Biochemist: An arginine on a loop of the target sits close to another arginine on the binder, despite their like charges. The target is MmeI, a type IIL restriction-modification enzyme, possibly just one domain of it, and the binder is a 77-residue minibinder.

Target sequence: FVNNHDVKSSLLVPRVTSQNRLYIPMGIVDEQTIISDNAMFVYNAPLWLLGLLESRMHMDWMRAVSGRLKNDYRYSAGLSYNTFPVPPLSKRRKNEIETIVFDILDIREEEPGNIAELYGSPLAEKNPKPMNAHLLAAHRELDEVIDRAYKPDGFKDDSQRLSWLLKMYEEKVQSLGE

Starting binder: NIFKIFLEIFRSFGVEELVDLAVFVQKEWRKAQEKGEEPSSRTQFLFQIVVSLFKELNEEEQEEFSKLYLKKIEKLQ

The predicted pose of the binder on its target:
């Protein structure tokens, strides 16, 4: 968690996320917004970082390393945010991510329902509620770009994503220990 | 180096034993979060052992590890 009062825009990351969601519903707030203790800020964050944090890569990392409050994920700076391996990103790749992030934000504003309704509970065992179809399509497009930033051929499933992230994490830890 | 000593001790682990060690680490993270605490240095050390041994697995074993680990942590209470 970064403590910087001079930020112009910040990412809002909820500290608790249902296991029934495909993605963490994150937001952007201006510097004058007062945020409760129920959220983590990422101060002065670029939009491509929002894209990374809203991806299946990040969701799989969070599933692997975050703690739980009962069945819900507990997102924290120490376990979730600070440990997340980030690939090198070219300017072209960052622009691609940001374009799709703008599309996601536009869909959230234009489609009926609040954020909770838009993301739904598609993984619920009983009475699943689907994620908004337009929003899901945009998130899948985002994942295609982000997956290829990690591995040119992309990933076939969540376990392959986690394997790649664990390798990247080990390499980072090894380089710091040397 | 204490890390290398522990790595040698656990190097005989196969995929299932390594998954079990990773699940133990996740359980300790959950206990710490329930108390509003940071993970212990021992727990962080064990996670580093897990990822180092994971790196030594071949690609097929790495994918098996990740699949089993994700499945098991979904079942934890």
């Amino acid at each position: 968690f970064v403590n910087n009062h001079d930020v112009k825009s910040s990412l809002l990351v909820p500290r608790v996320t249902s296991q029934n969601r495909l993605y963490i519903p994150m937001g952007i707030v201006d510097e004058q917004t007062i945020i409760s203790d129920n959220a983590m800020f990422v101060y002065n964050a670029p939009l491509w970082l929002l894209g990374l944090l809203e991806s299946r890569m990040h969701m799989d990392w969070m599933r692997a390393v975050s703690g739980r409050l009962k069945n819900d994920y507990r997102y924290s700076a120490g376990l979730s945010y600070n440990t997340f391996p980030v690939p090198p990103l070219s300017k072209r790749r960052k622009n691609e991510i940001e374009t799709i992030v703008f599309d996601i934000l536009d869909i959230r504003e234009e489609e009926p329902g609040n954020i909770a309704e838009l993301y739904g509970s598609p993984l619920a065992e009983k009475n699943p509620k689907p994620m908004n179809a337009h929003l899901l399509a945009a998130h899948r497009e985002l994942d295609e770009v982000i997956d290829r930033a990690y591995k040119p051929d992309g990933f076939k499933d969540d376990s392959q994503r986690l394997s790649w992230l664990l390798k990247m994490y080990e390499e980072k830890v090894q380089s710091l220990g040397e | 180096n204490i890390f290398k000593i522990f790595l040698e001790i656990f190097r005989s682990f196969g995929v299932e034993e390594l998954v079990d060690l990773a699940v133990f680490v996740q359980k300790e993270w959950r206990k710490a979060q329930e108390k509003g605490e940071e993970p212990s240095s021992r727990t962080q050390f064990l996670f580093q052992i897990v990822v180092s041994l994971f790196k030594e697995l071949n690609e097929e074993e790495q994918e098996e590890f990740s699949k089993l680990y994700l499945k098991k942590i979904e079942k934890l209470q």

Structural biologist: That is the target's R68. The binder's helix 2 lies along its loop, helix 3 meets the target helix carrying L166 and Y169, and helix 4 runs from that helix toward the target's R63. Every structure and binding effect we discuss is computed, not measured. Each step starts from the reference, the best design so far.

Biochemist: What does R30L do in the binder's helix 2?

Structural biologist: Predicted binding is much weaker. R30 lies against the target's G67 and R68, and with leucine the complex cannot be modelled reliably. Removing a like charge sounds helpful, but arginines can stack, and leucine may be too short or too greasy for this polar loop.

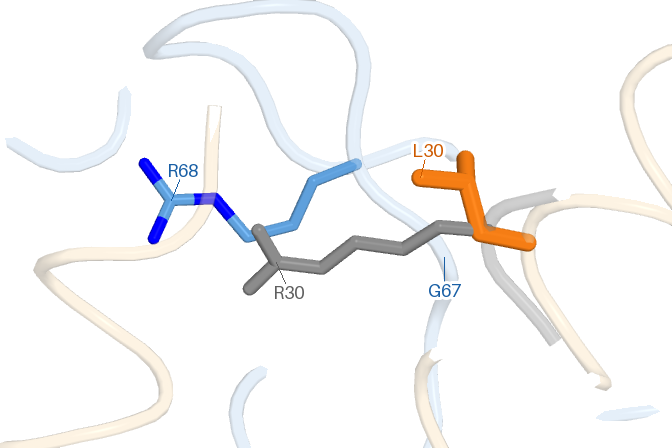
R30L beside the target's G67 and R68, with the old side chain gray, the new one orange and target residues blue. These views use one predicted model apiece and draw its polar contacts as dashes; the text counts only contacts that most of the models share.

Biochemist: And S66D, in helix 4?

Structural biologist: The predicted effect is strongly negative. The binder's serine fits against the target's S159 and L162 and hydrogen-bonds to the side chain and backbone of S163. The variant has no dependable placement, perhaps because aspartate forces a charge into a tight space and cannot donate a hydrogen bond.

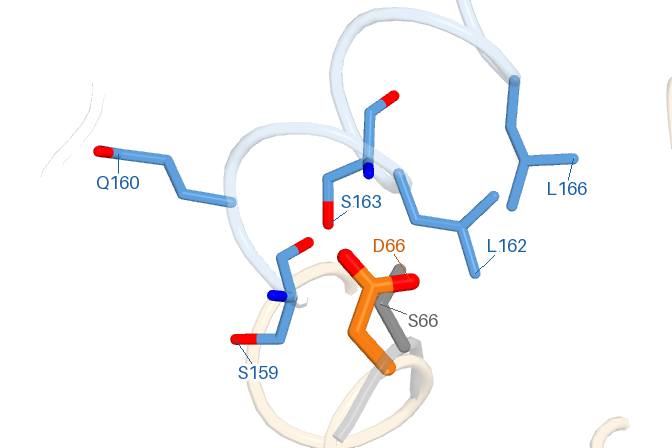
S66D laid onto the earlier design's pose, near the target's S159, Q160, L162, S163 and L166.

Biochemist: What about E74D, further along helix 4?

Structural biologist: Predicted binding is greatly improved, and this becomes the reference. Glutamate forms a salt bridge with the target's R63, while aspartate pairs with R68 as well. The shorter side chain seems to hold its charge where both arginines can reach it.

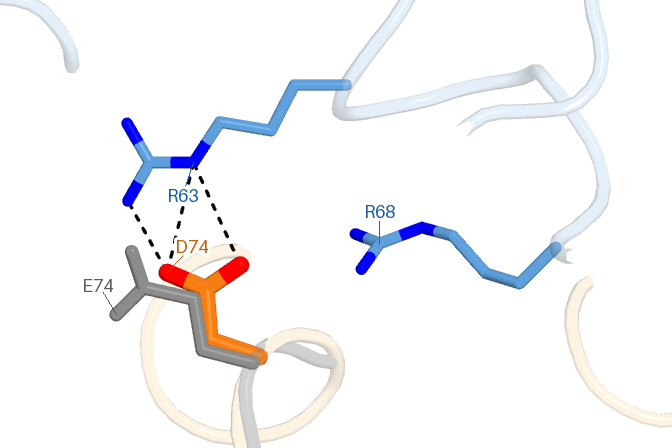
E74D with the target's R63 and R68.

Biochemist: How do Q48I and V51N fare together in helix 3?

Structural biologist: They sharply reduce predicted binding. In the reference, Q48 touches the target's V173, and V51 rests on Y169 and E170. Asparagine may be too polar for that spot, but the new contacts are uncertain and either change could be responsible.

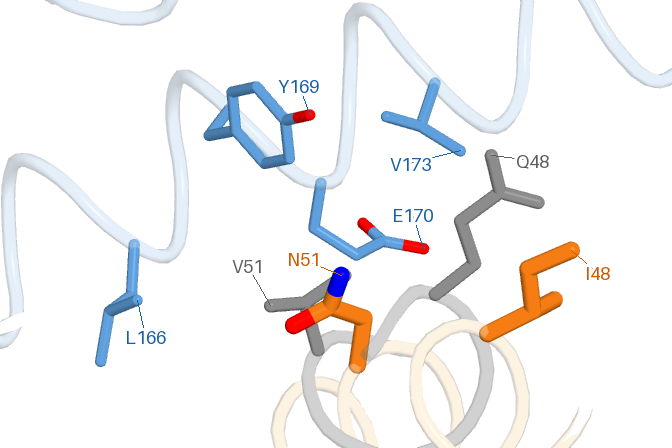
V51N and Q48I facing the target's L166, Y169, E170 and V173.

Biochemist: Suppose F54Q in helix 3 comes with D74Y in helix 4?

Structural biologist: Predicted binding is far weaker. F54 covers the target's S163, L166 and K167, and D74 pairs with its arginines. No convincing complex emerges, and the loss of aromatic packing, of negative charge or of both could explain it.

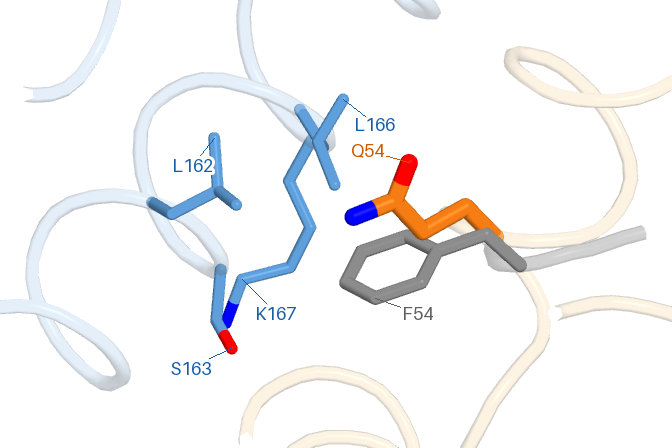
F54Q laid onto the earlier design's pose, near the target's L162, S163, L166 and K167.

Biochemist: And E63R with Y69V, both in helix 4?

Structural biologist: The pair has a large negative predicted effect. The binder's E63 makes a salt bridge to the target's K156 and a hydrogen bond to Q160, while Y69 rests on the target's A64 and bonds to its backbone. Arginine could repel the lysine, and valine lacks tyrosine's reach and hydroxyl. With the pose unresolved, I cannot separate these effects.

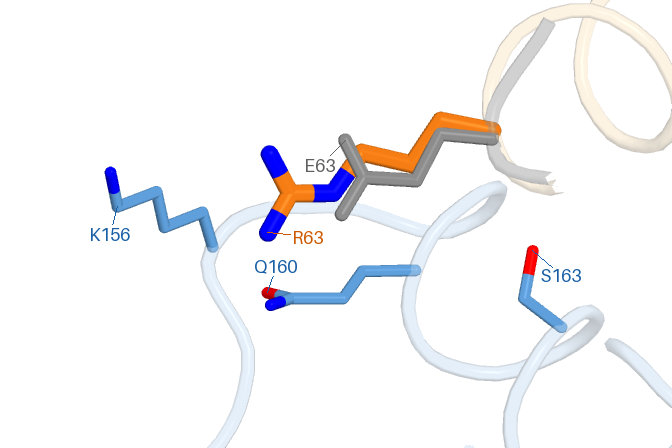
E63R near the target's K156, Q160 and S163.

Biochemist: What happens with V51L in helix 3 and I73S in helix 4?

Structural biologist: Predicted binding is greatly reduced. V51 sits on the target's Y169 and E170, and I73 on its A64. Leucine might crowd one patch while serine leaves the other uncovered, though the model is too uncertain to show either.

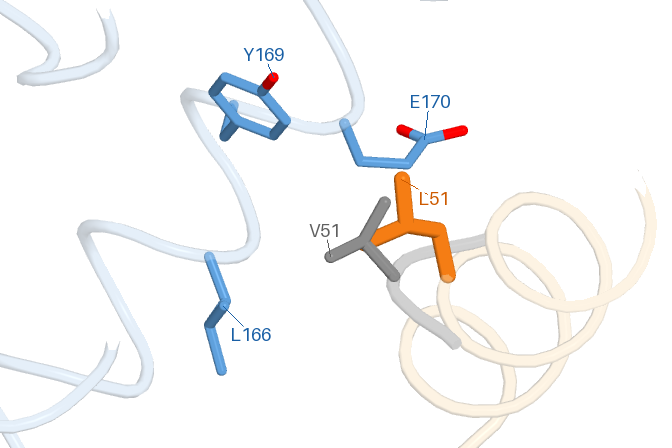
V51L facing the target's L166, Y169 and E170.

Biochemist: How about S52E in helix 3 with D74A?

Structural biologist: Predicted binding is much weaker, with no trustworthy pose. S52 only grazes the target's E170, but glutamate would bring a like charge near it. Alanine cannot replace D74's salt bridges to the target's R63 and R68. Either could contribute.

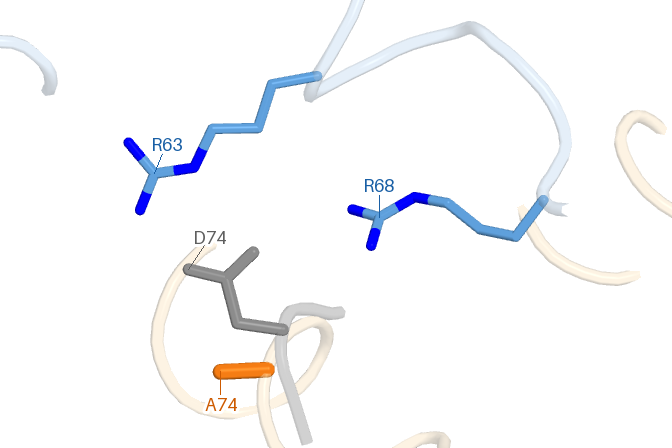
D74A laid onto the earlier design's pose, beside the target's R63 and R68.

Biochemist: What of Q33N in helix 2 with K55V in helix 3?

Structural biologist: Predicted binding is improved, so both join the reference. N33 stays against the target's G67 and R74, but hydrogen-bonds to the backbone of R68 instead of theirs. V55 still touches the target's K167 and E170, without lysine's salt bridge to E170. Elsewhere, the binder's Q26 loses its bond to the target's S66, F54 leaves K167 and I73 eases off A64. These contacts do not readily explain the gain, and neither change can take sole credit.

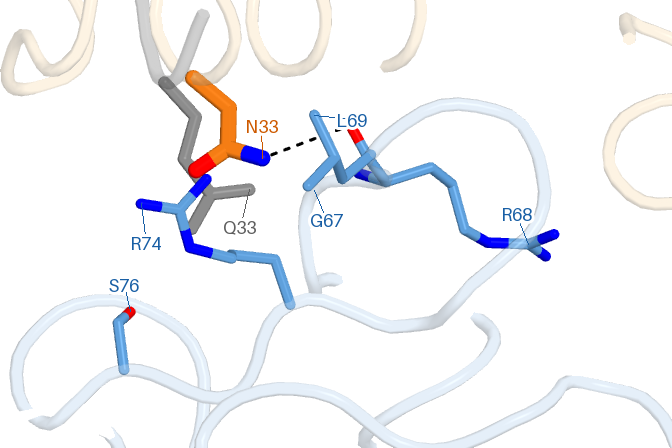
Q33N near the target's G67, R68, L69, R74 and S76.

Biochemist: Does I73V in helix 4 make a difference?

Structural biologist: Predicted binding is essentially unchanged, and the reference keeps isoleucine. I73 now only brushes the target's R63, A64 and R68, and valine brushes just the arginines, so the missing methyl group probably matters little. The binder's Q26 regains its bond to the target's S66 and F47 reaches V65, without evident benefit.

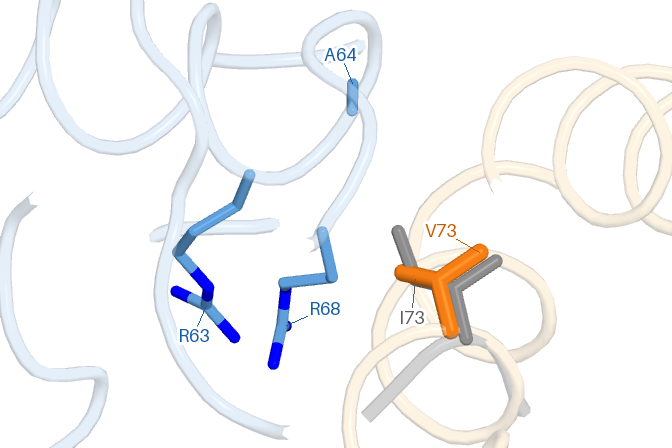
I73V near the target's R63, A64 and R68.

Biochemist: And E63Y in helix 4?

Structural biologist: Predicted binding is stronger, making this the new reference. Glutamate's salt bridge to the target's K156 and hydrogen bond to Q160 disappear. Tyrosine instead spreads across K156, D157, S159 and Q160 and hydrogen-bonds to D157. A broad ring with a polar tip appears to suit this surface better than a charge pair.

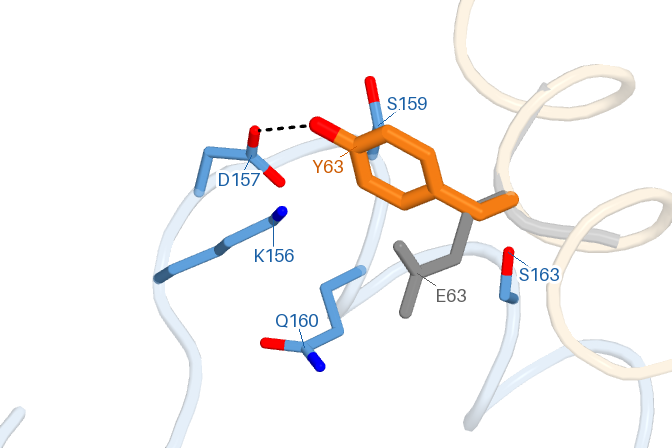
E63Y with the target's K156, D157, S159, Q160 and S163.

Biochemist: What does Q26N do in helix 2?

Structural biologist: The predicted effect is neutral, so Q26 stays. Glutamine hydrogen-bonds to the target's backbone at A64 and S66, while the shorter asparagine reaches only A64. That suggests the bond to S66 is dispensable.

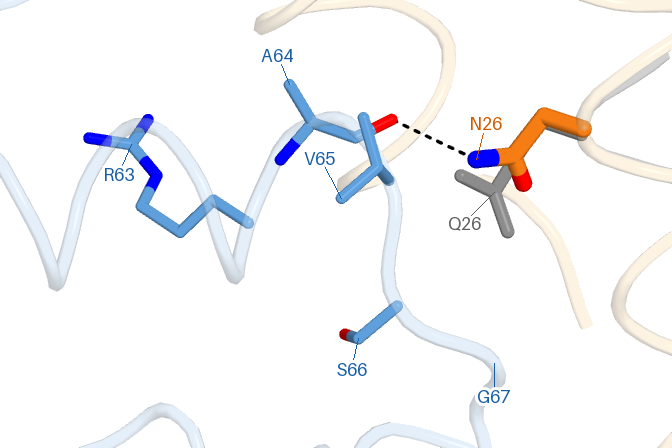
Q26N beside the target's R63, A64, V65, S66 and G67.

Biochemist: What about I73F in helix 4?

Structural biologist: It greatly reduces predicted binding. Where isoleucine makes glancing contact, phenylalanine presses on the target's R63, R68 and Y73, and its backbone bonds to R68. The binder's Q48 also gains contact with V173, but R30 moves away from R68 and N33 comes off G67. The ring may disturb how helix 2 meets the loop, outweighing the added contacts.

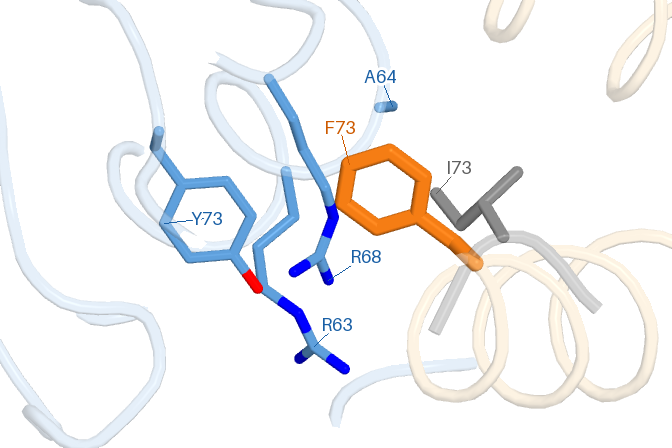
I73F among the target's R63, A64, R68 and Y73.

Biochemist: And Q77A, at the binder's C-terminus?

Structural biologist: Predicted binding is about the same, and Q77 is retained. Alanine still touches the target's N71 but loses the hydrogen bond to Q19. A bond from a mobile chain end is probably worth little.

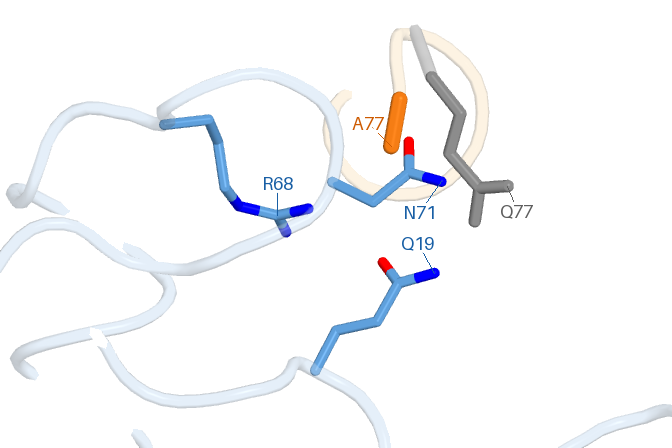
Q77A near the target's Q19, R68 and N71.

Biochemist: How do F47Y and V51T fare in helix 3?

Structural biologist: Their predicted effect is strongly negative. Y47 keeps phenylalanine's contact with the target's Y169 but loses V65. T51 hydrogen-bonds to E170 but loses valine's contact with Y169. The binder's helix 2 also resettles: W29 leaves V65, Q26 switches from the A64 backbone to that of V65, and R30 trades R68 for the target's S66 and G67. Hydroxyls may suit this hydrophobic patch poorly, though neither change is isolated.

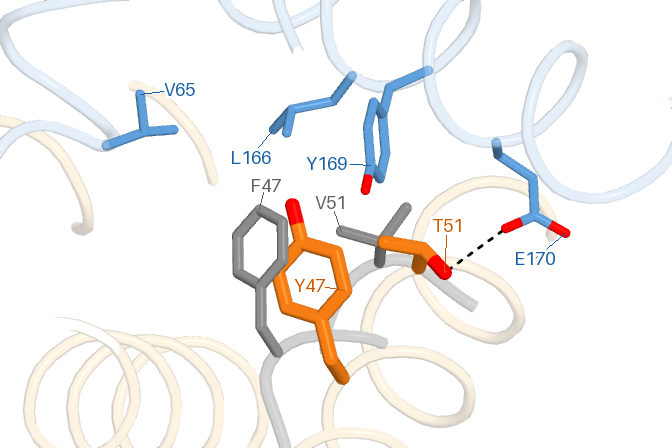
V51T and F47Y with the target's V65, L166, Y169 and E170.

Biochemist: What about Q62Y in helix 4?

Structural biologist: Predicted binding is far weaker. The backbone hydrogen bond to the target's S163 persists and the ring adds contact with K167, while the binder's W29 loses the target's L79. A shift of the whole binder is possible, but the contacts do not clearly explain so large a drop.

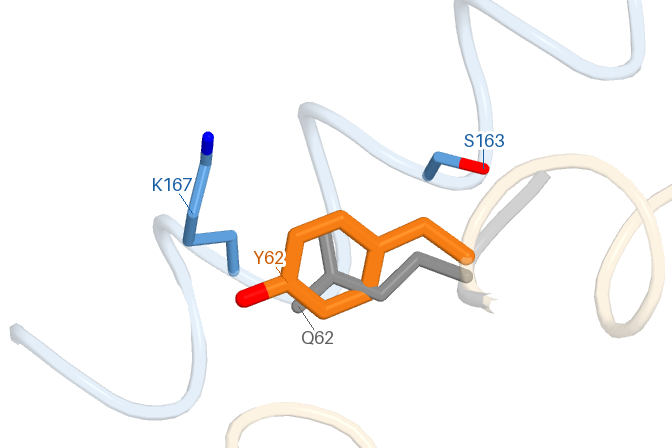
Q62Y beside the target's S163 and K167.

Biochemist: Which design comes out best overall?

Structural biologist: The one carrying Q33N, K55V, E63Y and E74D. Its predicted binding is much stronger than the starting design's, and its interface is modelled with confidence.

Final binder: NIFKIFLEIFRSFGVEELVDLAVFVQKEWRKANEKGEEPSSRTQFLFQIVVSLFVELNEEEQYEFSKLYLKKIDKLQ

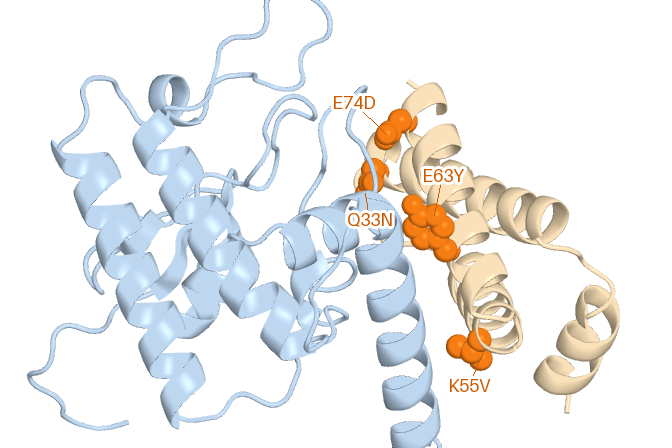
The whole final complex, with the target pale blue, the binder pale orange and side chains that differ from the start as orange spheres.

Biochemist: So what does this target want from a binder?

Structural biologist: The predictions favor a short acidic side chain at binder position 74, for the target's R63 and R68, and tyrosine at 63, over the target's K156 to Q160. They prefer serine to aspartate at 66, arginine to leucine at 30 and glutamine to tyrosine at 62. N33 and V55 are supported as a pair.

The binder's W29, F47, V51, F54 and F65 cover the target's V65, L79, L166 and Y169, and Y69 holds A64. Keeping these hydrophobic or aromatic looks prudent, although they are either untested or changed only in pairs. Positions 26, 73 and 77 tolerate modest trimming. The predictions argue against a bulky ring at 62 or 73 and a charge at 66, and more tentatively against polar groups in the hydrophobic face of helix 3.